Interviewer: The target is a STAS/SEC14 domain-containing protein from Nisaea.

Target sequence: MVMAPHGNRAIWTDGRILMSRNTGPFNLEALILSTERTREERIRLTESGPWGSVAIIDGSVMFTAEALDMIRQNMRDPERNGNLVASAFVVSPETEGYHLCEAILGPVYALAGAAFRIFEDVDTARMWVAAKIDAAANGEVGDCA

Starting minibinder: SEDEELLSNLTDEQAEEFFRLIFKQFYLIAVDRGGELSESELYYARLYYRLYRRFRRRRRRRR

The two are predicted to dock like this:
Amino acid sequence: MVMAPHGNRAIWTDGRILMSRNTGPFNLEALILSTERTREERIRLTESGPWGSVAIIDGSVMFTAEALDMIRQNMRDPERNGNLVASAFVVSPETEGYHLCEAILGPVYALAGAAFRIFEDVDTARMWVAAKIDAAANGEVGDCA
Amino acid sequence: SEDEELLSNLTDEQAEEFFRLIFKQFYLIAVDRGGELSESELYYARLYYRLYRRFRRRRRRRR
């Protein structure tokens, strides 16, 4: 588990799922750092088939405008995210921005062709992402969130 | 713009919350830096303030 100084606290891979722990809110500096830290693993996963991500988030799930623009640019990068099929955030209902999260980030992840949802429980999020990965591997693509 | 598209995906209630939270974040950044925002942060603060005023005018006409 890799501890991050700001925003991202840890990343690891569980099979085809890129897992992370993060503390929001997220500004551009936090996104630059997390982008660099996940770069090689995202490329590796993209090169080897369909994959997904689960981000565990506390504090806030809000992003600044610049941070959102950087996520949009990342989602448009096929080398990094070309086979990303699903992304889930694990967020408690008390987290700042909870009620906005899917409406804000859904269209952002759709730029990569990925489904996006939030969950309150990490095991449920992992199961949902795994199902999307399996569907893509079998030639089926589920609906966007 | 992509920022205008983002707002089109929100209900009026969500948009009110979004603006409250985004302006809170600009305030917190400024406090952390002794009262100053960067040029990029100022650009986005002005942009979102203009979008907020437009949203408020449109909301009043619908109601």
């Amino acid at each position: 588990m890799v501890m991050a100084p700001h925003g991202n606290r840890a990343i690891w891979t569980d099979g085809r799922i890129l897992m992370s722990r993060n503390t929001g809110p997220f500004n551009l500096e936090a996104l630059i750092l997390s982008t660099e830290r996940t770069r090689e693993e995202r490329i590796r996963l993209t090169e080897s088939g369909p994959w997904g991500s689960v981000a565990i988030i506390d504090g806030s799930v809000m992003f600044t405008a610049e941070a959102l623009d950087m996520i949009r640019q990342n989602m448009r990068d096929p080398e990094r995210n070309g086979n990303l099929v699903a992304s889930a955030f694990v967020v408690s209902p008390e987290t700042e921005g909870y009620h906005l999260c899917e409406a804000i980030l859904g269209p952002v992840y759709a730029l990569a062709g990925a489904a996006f949802r939030i969950f309150e429980d990490v095991d449920t999020a992992r199961m949902w992402v795994a199902a999307k990965i399996d569907a893509a591997a079998n030639g089926e693509v589920g609906d966007c969130a | 713009s992509e920022d205008e598209e983002l707002l089109s995906n929100l209900t009026d209630e969500q948009a009110e919350e979004f603006f409250r939270l985004i302006f809170k974040q600009f305030y917190l950044i400024a406090v952390d830096r002794g009262g100053e925002l960067s040029e990029s942060e100022l650009y986005y603060a002005r942009l979102y303030y203009r979008l907020y005023r437009r949203f408020r005018r449109r909301r009043r006409r619908r109601r």

Designer: All structures and outcomes here are computed rather than measured, with each effect coming from a comparison of predicted interfaces.

Interviewer: What does I22->K do, in the binder's second helix?

Designer: Predicted affinity is far lower. The binder's I22 rests against the target's T64, and with lysine there the binder has no reliable placement. A plausible reason is that a charged side chain is costly in a spot that suited a hydrophobic one. The starting sequence remains the working design.

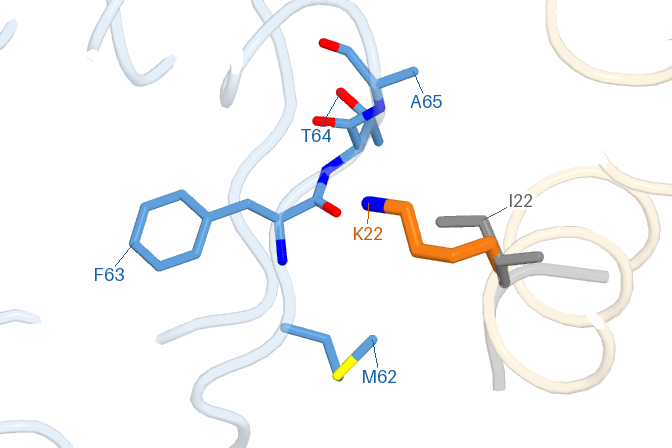
I22->K, with the old side chain in gray, the new one in orange, and target residues M62, F63, T64 and A65 in blue. In every panel, a dashed line is a polar contact in that particular model; only those that persist from model to model count as bonds in the text.

Interviewer: And I22->L?

Designer: This variant also ranks far lower. Leucine is hydrophobic and as large as the isoleucine that meets the target's T64, yet no convincing complex emerges. Charge therefore cannot be the whole explanation. Isoleucine branches closer to the backbone, and that shape may matter.

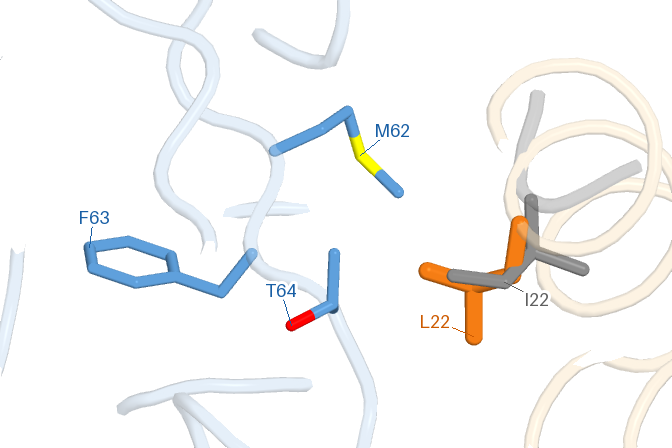
I22->L, overlaid on the earlier pose beside target residues M62, F63 and T64.

Interviewer: How about Y44->F, in the third helix?

Designer: It ranks about the same. The tyrosine lies against the target's A65 and E66 and hydrogen-bonds to D69. Phenylalanine touches all three but lacks the hydroxyl, which suggests that the hydrogen bond adds little. The working design keeps Y44.

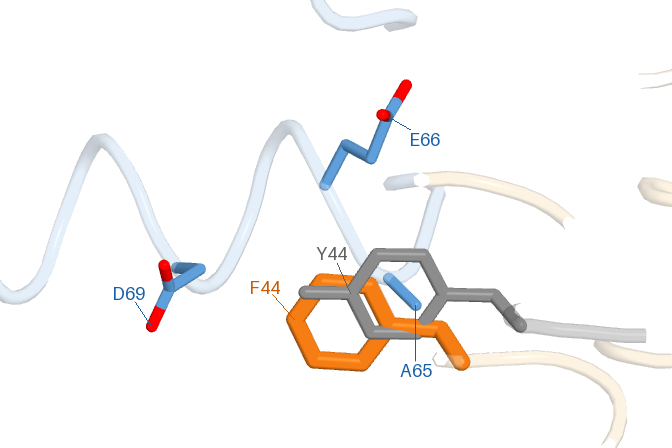
Y44->F with target residues A65, E66 and D69.

Interviewer: What happens with E2->I + Q14->G, in the first and second helices?

Designer: The predicted effect is strongly negative. The binder's E2 touches the target's R72 and forms a salt bridge with R76, though it lies near the negatively charged D69. The binder's Q14 hydrogen-bonds to the backbone of the target's H99 and contacts L100. With both replaced, the binding pose becomes uncertain. Glycine may also loosen the helix, but I cannot separate the two edits.

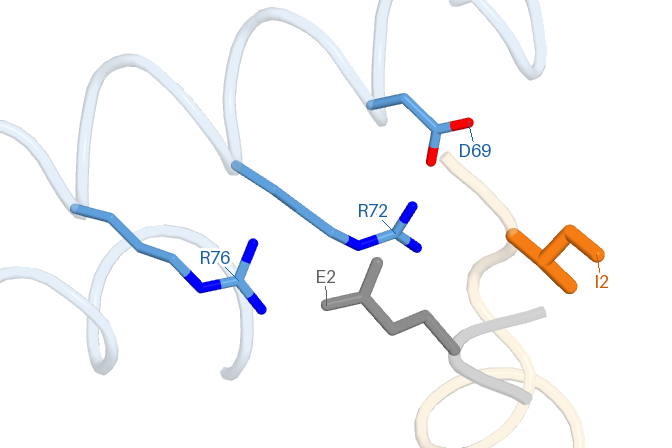
E2->I, overlaid on the earlier pose beside target residues D69, R72 and R76.

Interviewer: Back in the third helix, what about Y44->H?

Designer: That is a better predicted binder. Histidine keeps a ring against the target's A65 and E66, while the hydrogen bond moves from D69 to E66. The binder's S40 now presses against that same glutamate, and its E41 gains a backbone hydrogen bond to it. Farther away, the binder's E2 adds a salt bridge with the target's R72. The smaller polar ring may let the helix settle around E66. H44 joins the working design.

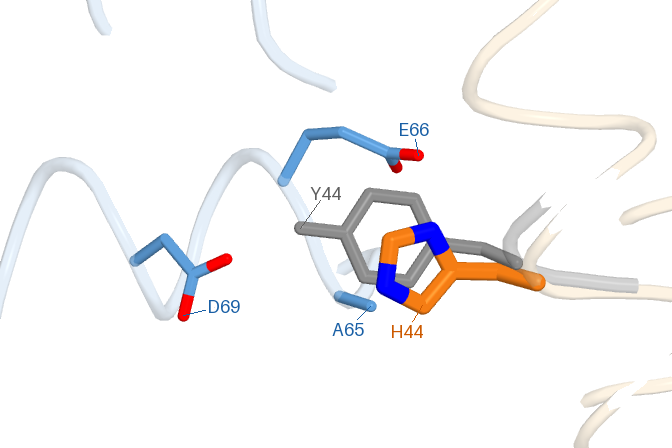
Y44->H with target residues A65, E66 and D69.

Interviewer: On that background, how does I22->M fare?

Designer: It is computed to be highly unfavorable, with no dependable pose. In the working design, I22 only grazes the target's M62 and F63, so its contacts hardly explain so large a loss. Lysine, leucine and methionine all lack isoleucine's branch next to the backbone, which again suggests a need for its shape.

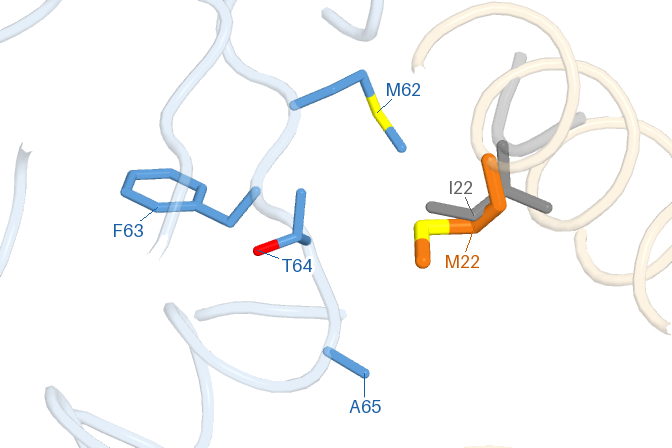
I22->M with target residues M62, F63, T64 and A65.

Interviewer: What about F18->L + L21->V, both in the second helix?

Designer: The variant ranks far lower. The binder's F18 covers the target's M62, L100 and I104, while its L21 meets the target's M62 and E96. Both replacements are smaller, and the prediction no longer settles on a complex. They probably leave this largely hydrophobic patch underfilled, though either edit could dominate.

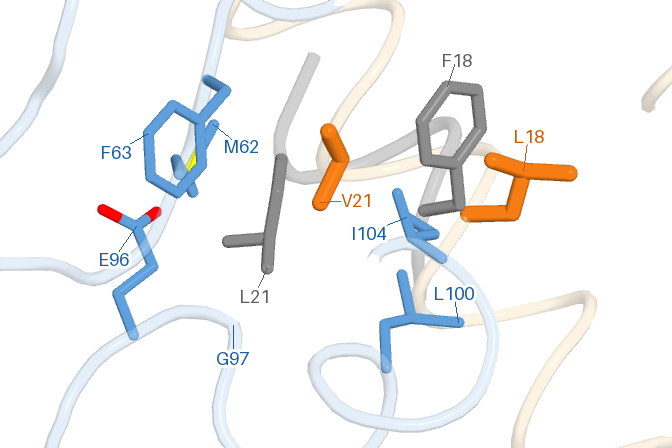
F18->L + L21->V with target residues including M62, E96, L100 and I104.

Interviewer: And L21->Y + E41->R?

Designer: Predicted affinity is much lower, and the binder cannot be placed with confidence. Tyrosine may be too bulky for leucine's place against the target's M62 and E96. In the third helix, the binder's E41 has a backbone hydrogen bond to the target's E66. Arginine might seem suited to that acidic neighbor, but this pair cannot reveal its individual effect.

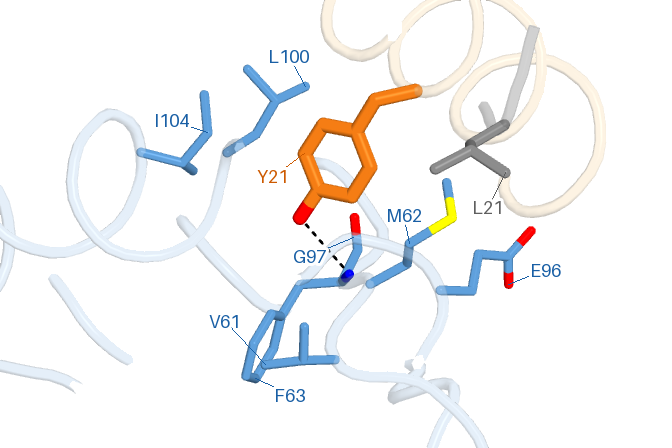
L21->Y with target residues including M62, E96, G97 and L100.

Interviewer: What does L6->A do in the first helix?

Designer: It gives a poorer predicted binder. In the working design, L6 leans on the target's I104, whereas alanine only brushes I104 and R72. The short side chain seems unable to maintain that hydrophobic contact, so leucine stays.

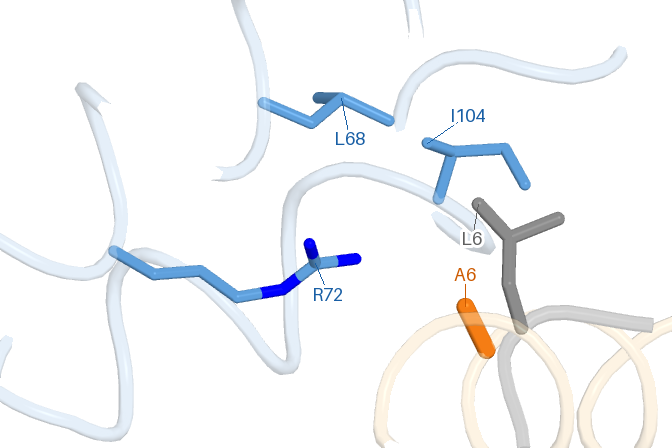
L6->A with target residues L68, R72 and I104.

Interviewer: How does F18->V + L28->M come out, in the second helix?

Designer: The predicted effect is large and negative, leaving no trustworthy pose. The binder's L28 has no consistent contact with the target, while its F18 spans the target's M62, L100 and I104. Losing the broad ring is the likelier cause, since both variants that shrink it fare badly, but neither changes it alone.

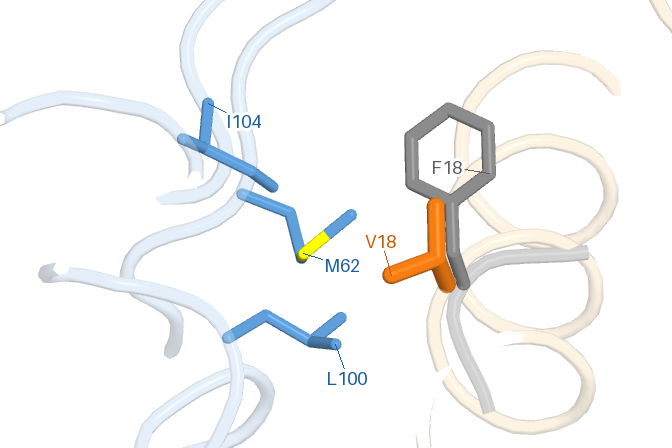
F18->V, overlaid on the earlier pose beside target residues M62, L100 and I104.

Interviewer: What about K24->R + H44->Y?

Designer: It ranks lower. In the second helix, arginine preserves the lysine's salt bridge with the target's E96. Tyrosine moves the hydrogen bond at binder position 44 from the target's E66 back to D69. That reverses an edit computed to be favorable alone and may account for the loss, although arginine could contribute. The working design keeps K24 and H44.

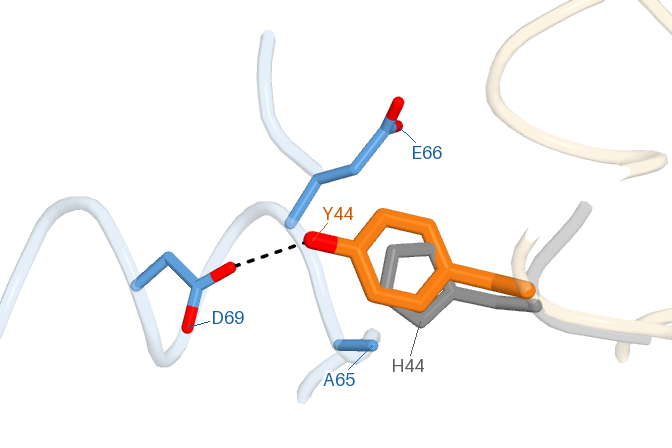
H44->Y with target residues A65, E66 and D69.

Interviewer: And L7->V + E39->P, in the first and third helices?

Designer: Predicted affinity is higher. Neither position makes steady contact with the target before or after, so direct contacts do not explain it. Elsewhere, the binder's H44 gains a hydrogen bond to the target's D69. The binder's D3 takes over from E2 in a salt bridge with the target's R72, while also approaching the like-charged D69, and the binder's S40 loses its packing against the target's E66. The edits may shift how the helices sit, but neither can be credited alone. Both carry forward.

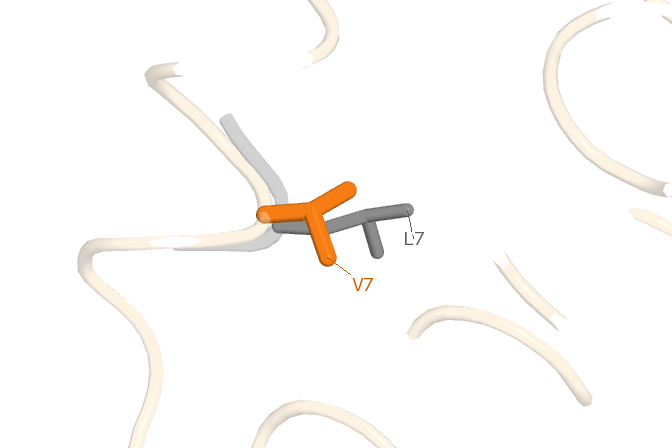
L7->V, with no target residue near enough to be drawn.

Interviewer: What is the result of D3->Y + L21->F?

Designer: A much poorer predicted binder, with no well-defined placement. Tyrosine removes the first-helix charge that pairs with the target's R72 and sits near D69. Phenylalanine puts a larger ring where leucine meets the target's M62 and E96. Every variant replacing the binder's L21 ranks far lower, suggesting a snug fit, but each carries another edit too.

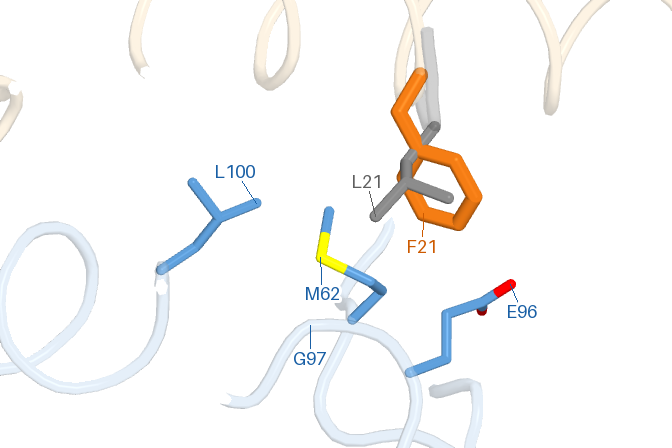
L21->F, overlaid on the earlier pose beside target residues M62, E96, G97 and L100.

Interviewer: How about Q25->L, in the second helix?

Designer: It is computed to be favorable. Glutamine contacts the target's T64, while leucine also reaches the target's P25, M62 and F63. Those nonpolar residues probably suit a hydrocarbon side chain better than an amide. Meanwhile, the binder's E2 regains its salt bridge with the target's R72, and its S40 again lies against the target's E66. The binder's D3 loses its charge contacts, and its H44 loses the bond to the target's D69. L25 enters the working design.

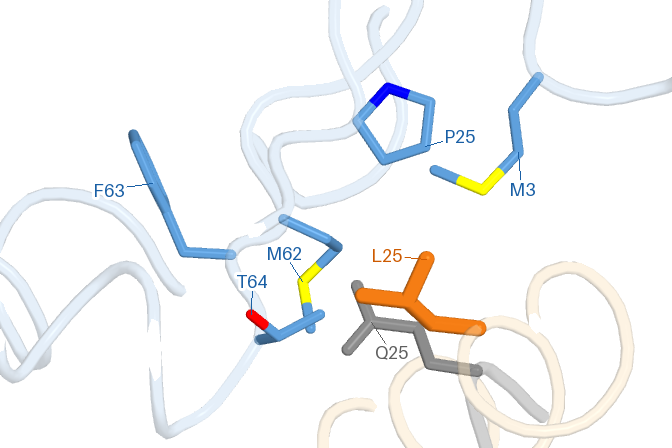
Q25->L with target residues M3, P25, M62, F63 and T64.

Interviewer: What does E2->D do?

Designer: Predicted affinity is essentially unchanged. The shorter aspartate still touches the target's R72 and sits near D69, but loses the salt bridges with R72 and R76. Those bridges appear to contribute little, perhaps because water competes for the charges. E2 stays.

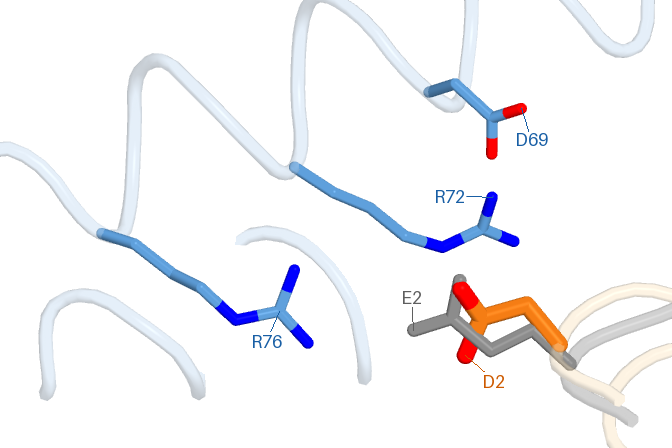
E2->D with target residues D69, R72 and R76.

Interviewer: And I29->E, in the second helix?

Designer: That ranks far lower. Isoleucine only skims the target's M3 and T64, yet with glutamate the pose is no longer reliable. Such light contacts do not account for the drop. The charge may be poorly accommodated there, or may disturb the binder's own packing.

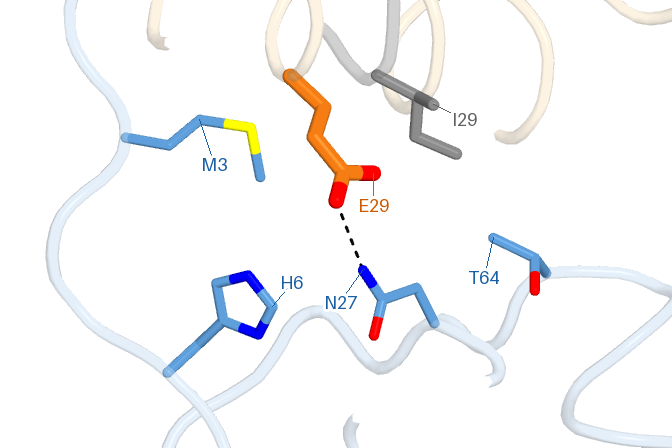
I29->E with target residues M3, H6, N27 and T64.

Interviewer: Which design is best overall?

Designer: The one carrying L7->V + Q25->L + E39->P + Y44->H. It ranks far higher than the start, and its interface is predicted with confidence.

Final sequence: SEDEELVSNLTDEQAEEFFRLIFKLFYLIAVDRGGELSPSELYHARLYYRLYRRFRRRRRRRR

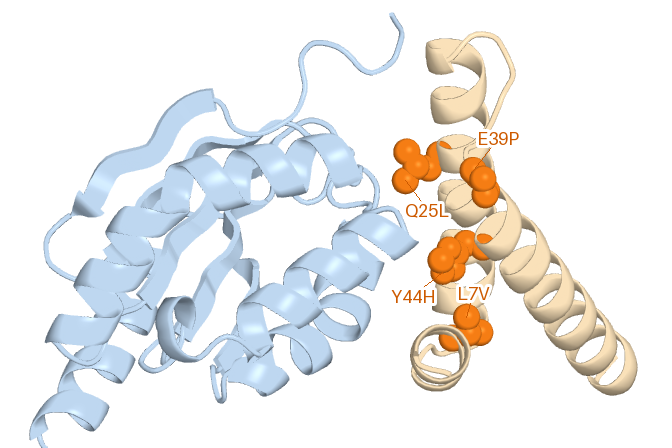
The final complex, with the target in pale blue, the binder in pale orange, and side chains that differ from the start as orange spheres.

Interviewer: So what does this target want from a binder?

Designer: The predictions favor a closely fitted hydrophobic face on the second helix. That means the binder's F18 ring over the target's M62, L100 and I104, its L21 against the target's M62 and E96, its I22 beside the target's M62, and its L25 against the target's P25 and M62 to T64. The binder's L6 extends this face to the target's I104. Alongside, the binder's Q14 hydrogen-bonds to the target's H99 backbone and its K24 pairs with the target's E96, though neither is tested alone.

On the third helix, they favor histidine at position 44, a compact polar ring that joins the binder's S40 and E41 in hydrogen-bonding to the target's E66. The binder's V7 and P39 are favored as a pair, for reasons that remain unclear, while its E2 salt bridges seem dispensable.

The predictions argue against replacing the binder's I22 even with similar hydrophobic residues, trimming L6 to alanine, or putting a negative charge at position 29. On the evidence of paired edits only, they also discourage shrinking F18, resizing L21, and combining E2->I with Q14->G.